# Designing a minibinder against a ChrR-like cupin domain

The target is a ChrR-like cupin domain-containing protein from a candidate phylum of bacteria.

Target sequence: MTTPVSLYVDAAARPWQERRPGVHWKVLWEEGDFKAVLMRYAPGATIPRHRHLGDEQIFVLDGSVTDDTGTCTSGNYARRPPGCIHSVTSRDGALVLAIMSGRTEPC

Starting binder, 72 residues long and the first template: SSPEDEKAIAEMEKLWRRFSRLYMLWQKNPELSPELEAIMKEVAERIKKLPEKEAREYAEDLQMYIKAFRAQ

Computed backbone of the complex, before any changes:
């Protein structure tokens, strides 16, 4: 058995996929129920109301995203704990790093 | 994955892009509701041909958008 080593990812080489209307993402890393994802919101994109079954942590690289309780702007962090229900919109667009586990469910 | 699975996934990706474009247009053009409903039904049928993981992922997302559509 070899000792685990760092994973380095060339994000530019990963493909964008429009997983949700107006929201593209690219998977940087995925293992089991966990992923690290870049998310790109087009201006005006909205993710409808949903419940997080796992944890989601985000860091906004550019622009902003807004949910029912606040706005996360560039250079800032937000956490969606398990059980969190919200909708998300980005008026002017955004680029976001998301670290997440588990699924979401519509509600 | 089989060649059949790869083809099904690729076809879904195309259909999903069409759905996504139509949903974004519908948000500004509510008269497109019949067209959006029709493509949502097409997506739901196509999900049945996907491998388990992809089927689950697309179904979760589709249901979120169906609920948002019905709430309008």
């Amino acid at each position: 058995m070899t000792t685990p080593v760092s994973l380095y990812v060339d994000a530019a080489a990963r493909p964008w996929q429009e997983r949700r209307p107006g929201v593209h993402w690219k998977v940087l890393w995925e293992e089991g129920d966990f992923k690290a994802v870049l998310m790109r919101y087009a201006p005006g994109a909205t993710i409808p109301r949903h419940r997080h079954l796992g944890d989601e942590q985000i860091f906004v690289l550019d622009g902003s995203v807004t949910d029912d309780t606040g706005t996360c702007t560039s250079g800032n962090y937000a956490r969606r704990p398990p059980g969190c229900i919200h909708s998300v919109t980005s008026r002017d667009g955004a680029l976001v790093l998301a670290i997440m586990s588990g699924r979401t469910e519509p509600c | 994955s089989s060649p059949e699975d790869e083809k099904a996934i690729a076809e879904m990706e195309k259909l999903w892009r069409r759905f996504s474009r139509l949903y974004m247009l519908w948000q500004k053009n509510p008269e497109l509701s019949p067209e959006l409903e029709a493509i949502m039904k097409e997506v739901a049928e196509r999900i049945k041909k996907l491998p388990e993981k992809e089927a689950r992922e697309y179904a979760e997302d589709l249901q979120m958008y169906i609920k948002a559509f019905r709430a309008q």

Every structure and every effect on binding described here was computed by a model, and none was measured in a laboratory.

## Helix 1 beside the target's P21

The first candidate carried four substitutions, S20L/Y23L/Q27E/E57K. In the template, the binder's S20 lay against the target's E18 and P21, and Y23 against P21. Q27 only grazed T46, while E57 sat near the target's E30, a pairing of like charges. The candidate scored far below the template, which stayed in place. The model gave no reliable placement for the new side chains, so their contacts can't be read. The leucines removed polar groups from two positions, which may have hurt, but the four changes can't be separated.

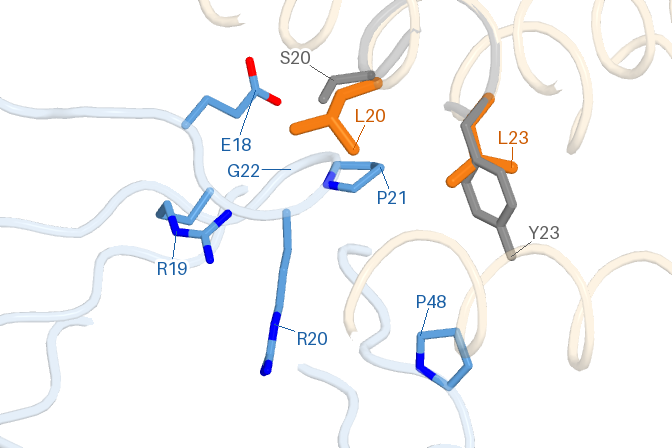
S20L and Y23L, laid onto the template's pose near the target's E18, R19, R20, P21, G22 and P48, with the old side chains gray, the new ones orange and the target's residues blue. The close-ups each come from a single predicted structure, whose polar contacts are dashed; the discussion ignores those that don't recur across predictions.

S20Y came next, alone. It replaced the small serine beside E18 and P21 with a large aromatic residue. It too scored far below the template and was set aside. No dependable pose came back, but tyrosine's size is a likely problem at a position where serine had fitted.

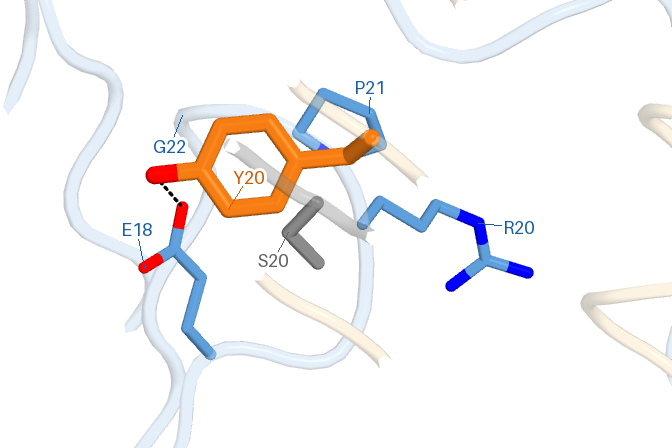
S20Y near the target's E18, R20, P21 and G22.

Y23→N tested the neighboring contact with P21, swapping an aromatic ring for a small polar side chain. The candidate scored below the template, which was kept. N23 still touched P21, so the contact was not lost outright. Asparagine probably offers the proline less surface than tyrosine's ring does.

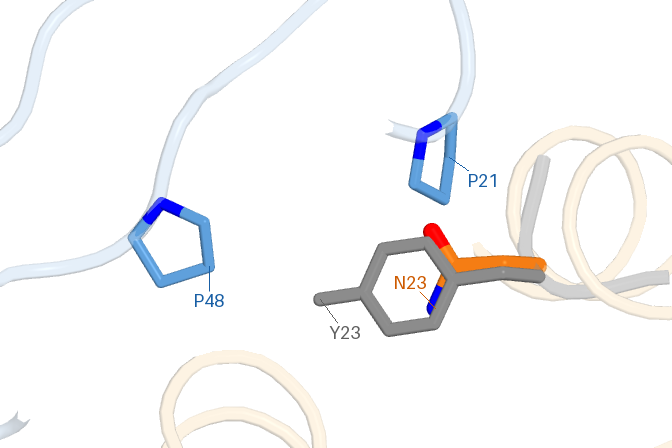
Y23N near the target's P21 and P48.

F19→W exchanged one aromatic residue for a larger one, again at a position resting on P21. The score was about level with the template's, so the substitution was not carried forward. W19 kept the contact with P21, and either ring seems able to serve here.

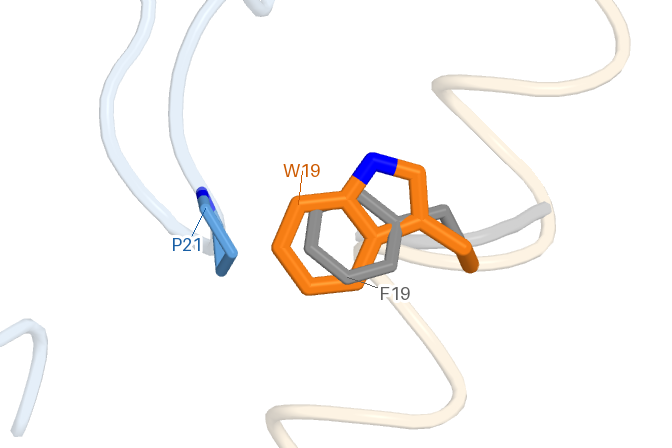
F19W near the target's P21.

## Helix 3, from position 57 to position 65

E57→I removed the negative charge that sat near the target's E30. On charge alone, that might look helpful. The candidate nevertheless scored below the template, which stayed. The binder also settled in a different pose, with I57 against the target's H24. Because the whole arrangement moved, this one contact doesn't explain the lower score.

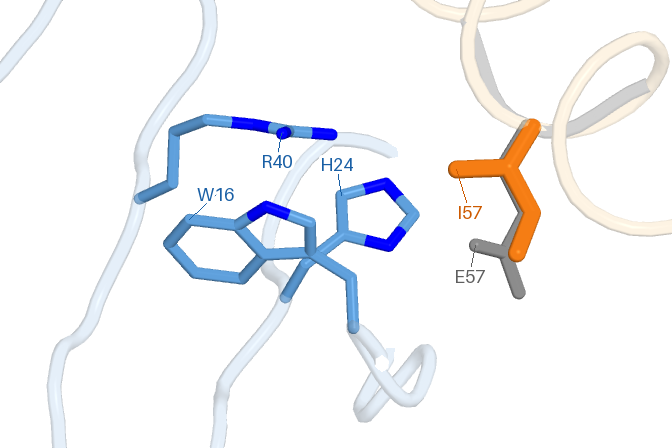
E57I near the target's W16, H24 and R40, with the old binder laid onto the new pose.

The next candidate combined S20D/D61P/Q63G/Y65W. S20 touched E18 and P21, D61 formed salt bridges with the target's R19 and R20, Q63 lay on P106, and Y65 covered R20, P21 and P48. The result was far below the template, with no trustworthy pose. Losing D61's negative charge opposite two arginines is a plausible contributor, though the set doesn't show how much each change mattered.

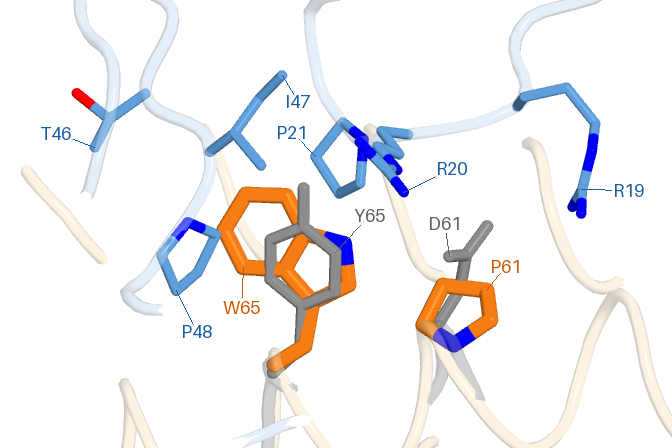
Y65W and D61P, laid onto the template's pose near the target's R19, R20, P21, T46, I47 and P48.

Y65→W was then tried by itself, putting a bulkier aromatic residue where tyrosine met R20, P21 and P48. It scored far below the template, which was retained. The model could not place W65 with confidence. Tryptophan's extra bulk may be hard to fit among three target residues.

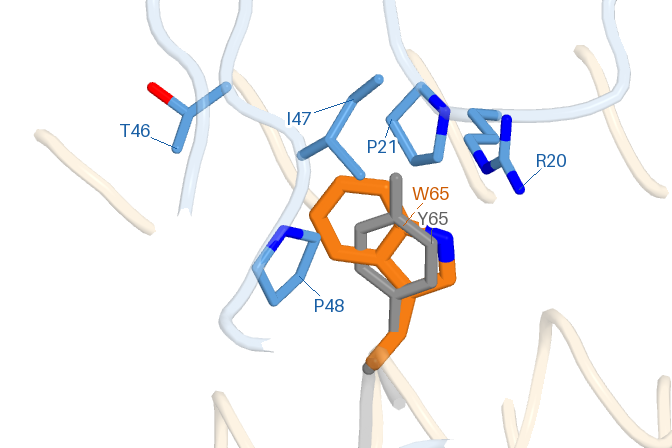
Y65W near the target's R20, P21, T46, I47 and P48.

## Position 20 and the charged flanks

S20→N returned to the spot beside E18 and P21, this time with a somewhat larger side chain that was still polar and uncharged. This candidate scored above the template and replaced it, so N20 was carried into everything that follows. N20 lay against the target's R20 and P21. A modest gain in size without tyrosine's bulk may be what suits this position.

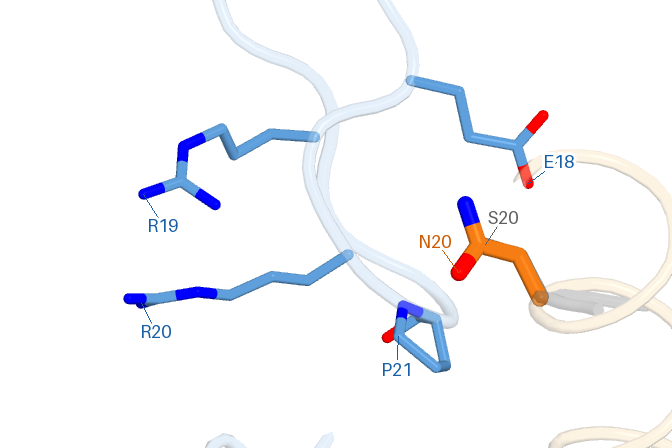
S20N near the target's E18, R19, R20 and P21.

E57→Q changed a residue that, in the new template, had no steady contact with the target. The swap neutralized its charge while nearly preserving its size. The candidate scored far below the template, and E57 stayed. No confident pose emerged, and the template's contacts don't account for so large a drop.

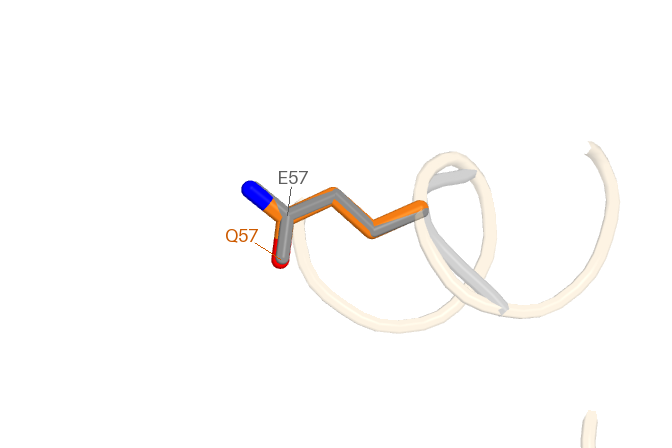
E57Q, laid onto the template's pose, with no target residue close enough to be drawn.

Four substitutions followed together: R21Q/Y23K/E60K/K67R. In the template, R21 formed a salt bridge with the target's E18, Y23 rested on P21, E60 paired with R103 and touched P106, and K67 made only marginal contact with P106 and C107. The group scored far below the template and was not kept. Its interface could not be resolved. E60K would set a positive charge facing R103, a likely source of repulsion, but the other changes share the blame in unknown proportions.

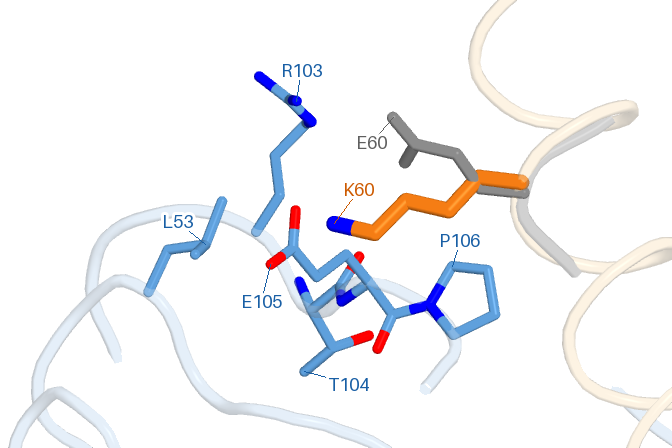
E60K, laid onto the template's pose near the target's L53, R103, T104, E105 and P106.

## Y65 and M64 at the center of helix 3

Y65→M traded the aromatic ring over R20, P21 and P48 for a flexible, nonpolar chain. The candidate scored far below the template, so Y65 remained. M65 still reached R20 and P21 but no longer touched P48. Elsewhere, F19 lost P21, N20 lost R20 and M24 lost G22. There were gains as well: W16's side chain hydrogen-bonded to the backbone of E18, and K53 formed a salt bridge with E30, although E57 again sat near that same glutamate. The missing ring may have weakened the packing around P21 and P48.

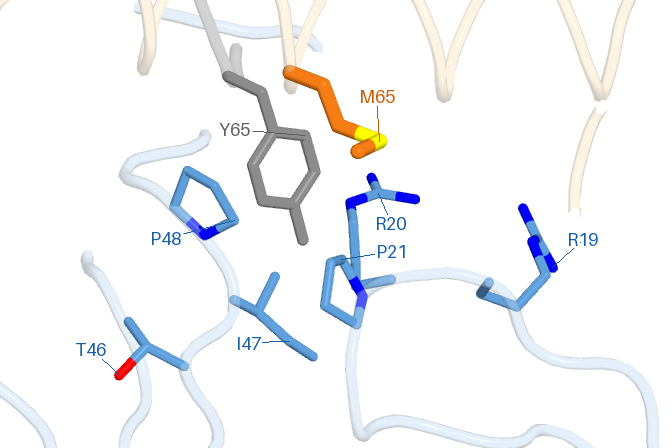
Y65M near the target's R19, R20, P21, T46, I47 and P48.

The following candidate joined N20K/R21T/M24L/Y65E. N20 touched R20 and P21, R21 was paired with E18, M24 lay on P21 and G22, and Y65 covered R20, P21 and P48. It scored far below the template and was dropped, with no pose to rely on. N20K brings a positive charge toward the target's R20, while R21T gives up the one facing E18. Either could hurt, but the test doesn't isolate them.

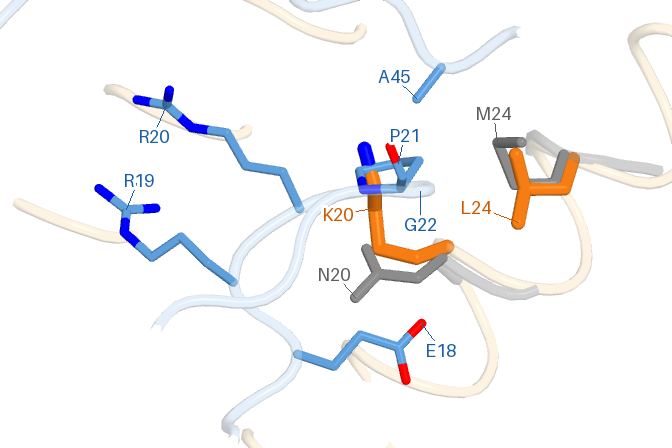
N20K and M24L, laid onto the template's pose near the target's E18, R19, R20, P21, G22 and A45.

M64→F altered a methionine that met four target residues: R20, I47, P48 and H50. The outcome was far below the template, and M64 was kept. F64 had no confident placement. A rigid aromatic ring may adapt to this crowded spot less well than methionine's flexible chain.

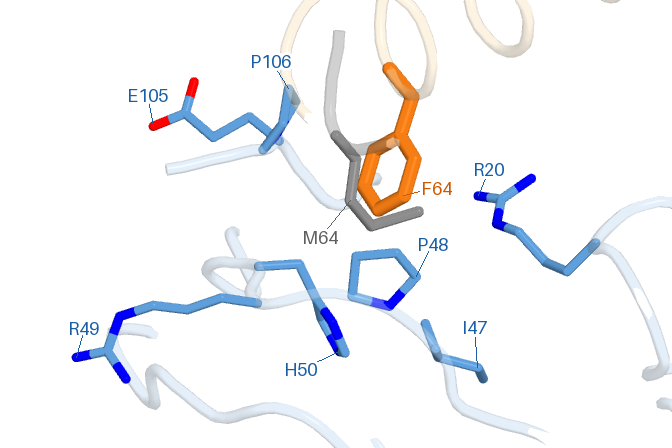
M64F near the target's R20, I47, P48, R49, H50, E105 and P106.

## Helix 1 revisited

S1G/N20G/M24R/P34K combined two changes at the interface with two at residues lacking steady target contacts, S1 and P34. N20 touched R20 and P21, and M24 touched P21 and G22. The candidate scored far below the template, which was unchanged. No reliable pose was available. N20G removes a side chain that was in contact, a probable loss, but its share can't be separated from the rest.

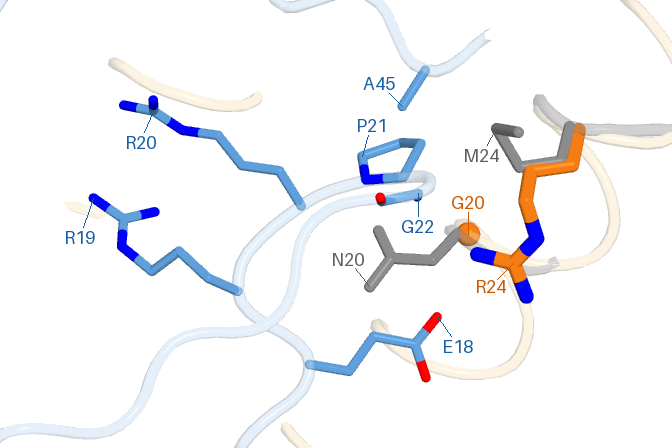
M24R and N20G, laid onto the template's pose near the target's E18, R19, R20, P21, G22 and A45.

Y23→R was a single test of a long, charged side chain where tyrosine rested on P21. It scored far below the template, so Y23 stayed. The model offered no firm pose. Arginine lacks the aromatic ring and brings a charge that proline can't pair with.

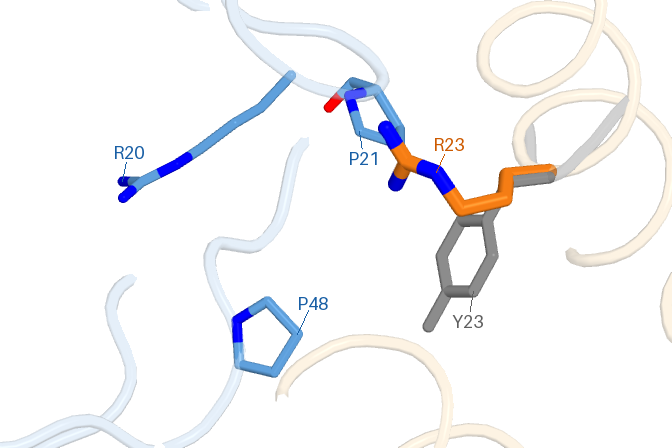
Y23R near the target's R20, P21 and P48, laid onto the template's pose.

## The outer contacts and the middle of helix 3

E13H/R17K/Q63E/K67R spread changes along both helices. E13 had no steady target contact, R17 made slight contact with E18, Q63 lay on P106, and K67 brushed P106 and C107. This candidate scored above the template and became the new one, carrying all four substitutions forward. K17 now rested on E18, E63 kept P106, and R67 lay against C107, while H13 made no steady contact. Arginine's larger side chain may help position 67 reach C107, but the gain belongs to the set as a whole.

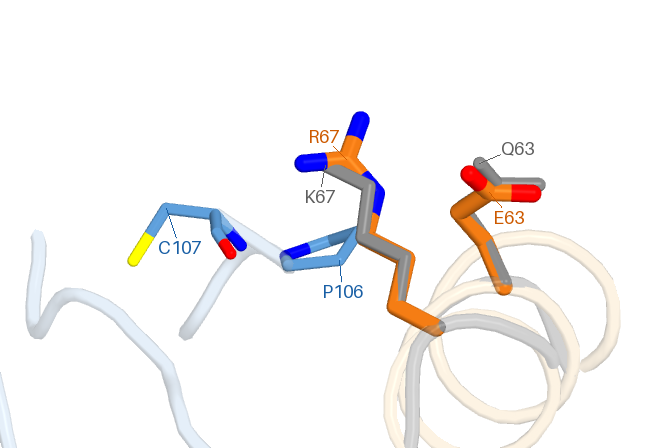
K67R and Q63E near the target's P106 and C107.

D61E/E63D/M64V/Y65I changed four contact residues on helix 3. D61 paired with R19 and R20, E63 lay on P106, M64 met R20, I47, P48 and H50, and Y65 covered R20, P21 and P48. The score fell far below the template, which stood. No pose could be trusted. D61E and E63D preserve charge, so charge loss is not an obvious cause; the smaller M64V and ring-free Y65I are plausible contributors.

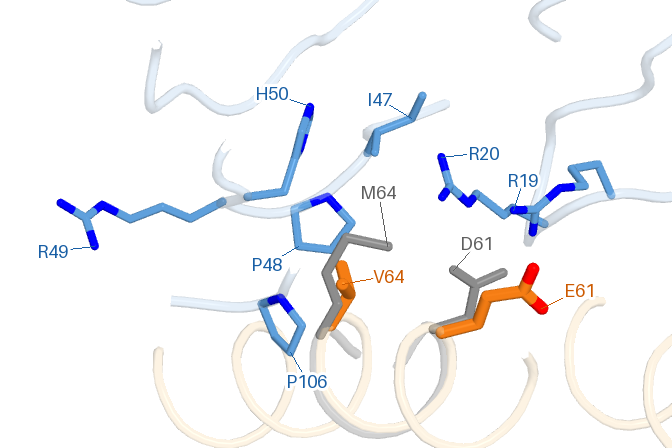
M64V and D61E, laid onto the template's pose near the target's R19, R20, I47, P48, R49, H50 and P106.

K17M/R21I/M64F/Y65L replaced two positive residues near the target's E18, along with the central pair M64 and Y65, which spanned R20, P21, I47, P48 and H50. It scored far below the template and was not adopted. Again, the contacts could not be resolved. Losing both positive charges near E18 may have contributed, alongside the changes at 64 and 65.

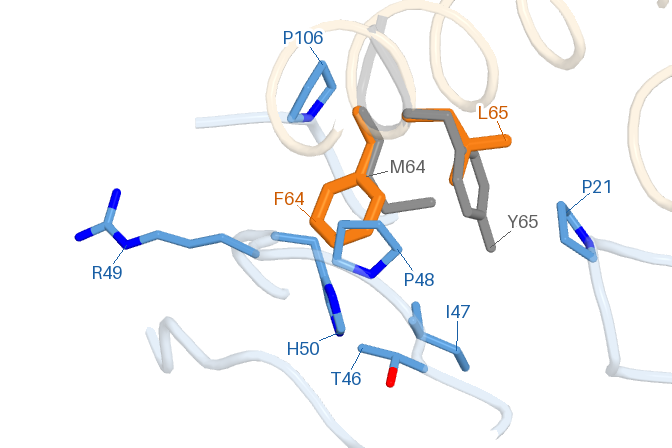
M64F and Y65L, laid onto the template's pose near the target's P21, T46, I47, P48, R49, H50 and P106.

The best-scoring design overall was therefore the E13H/R17K/Q63E/K67R candidate, which also carries S20N. It scored far above the starting binder, and its interface was predicted with confidence.

Final sequence: SSPEDEKAIAEMHKLWKRFNRLYMLWQKNPELSPELEAIMKEVAERIKKLPEKEAREYAEDLEMYIRAFRAQ

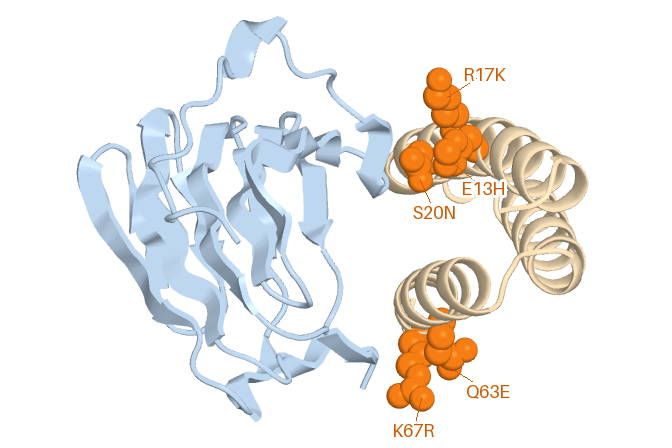
The whole final complex, with the target pale blue, the binder pale orange and the side chains that differ from the start shown as orange spheres.

## What this target wants from a binder

The predictions favor an aromatic and nonpolar center framed by matched charges. Y65 and M64 are the clearest anchors. Single substitutions to W or M at 65, and to F at 64, all scored far lower, so tyrosine and methionine are best left alone. Along P21, position 23 favors tyrosine over asparagine or arginine, while position 19 accepts phenylalanine or tryptophan about equally.

Position 20 favors a compact, polar, uncharged side chain: asparagine scored above serine, and tyrosine far below it. Leucine, aspartate, lysine and glycine appeared there only in poorly scoring combinations, so the case against each is weaker.

Around the edges, the modelled contacts pair R21 with the target's E18, D61 with R19 and R20, and E60 with R103. Keeping those charges is sensible, though no substitution tested them alone. K17, E63 and R67 are supported only as part of a set that included H13, and R67 also appeared in a combination that scored poorly. E57 is worth keeping, since isoleucine and glutamine both scored lower, for reasons the contacts leave unclear.

The main things to avoid are extra bulk at 20 or 65, loss of the ring at 23 or 65, and an aromatic residue at 64.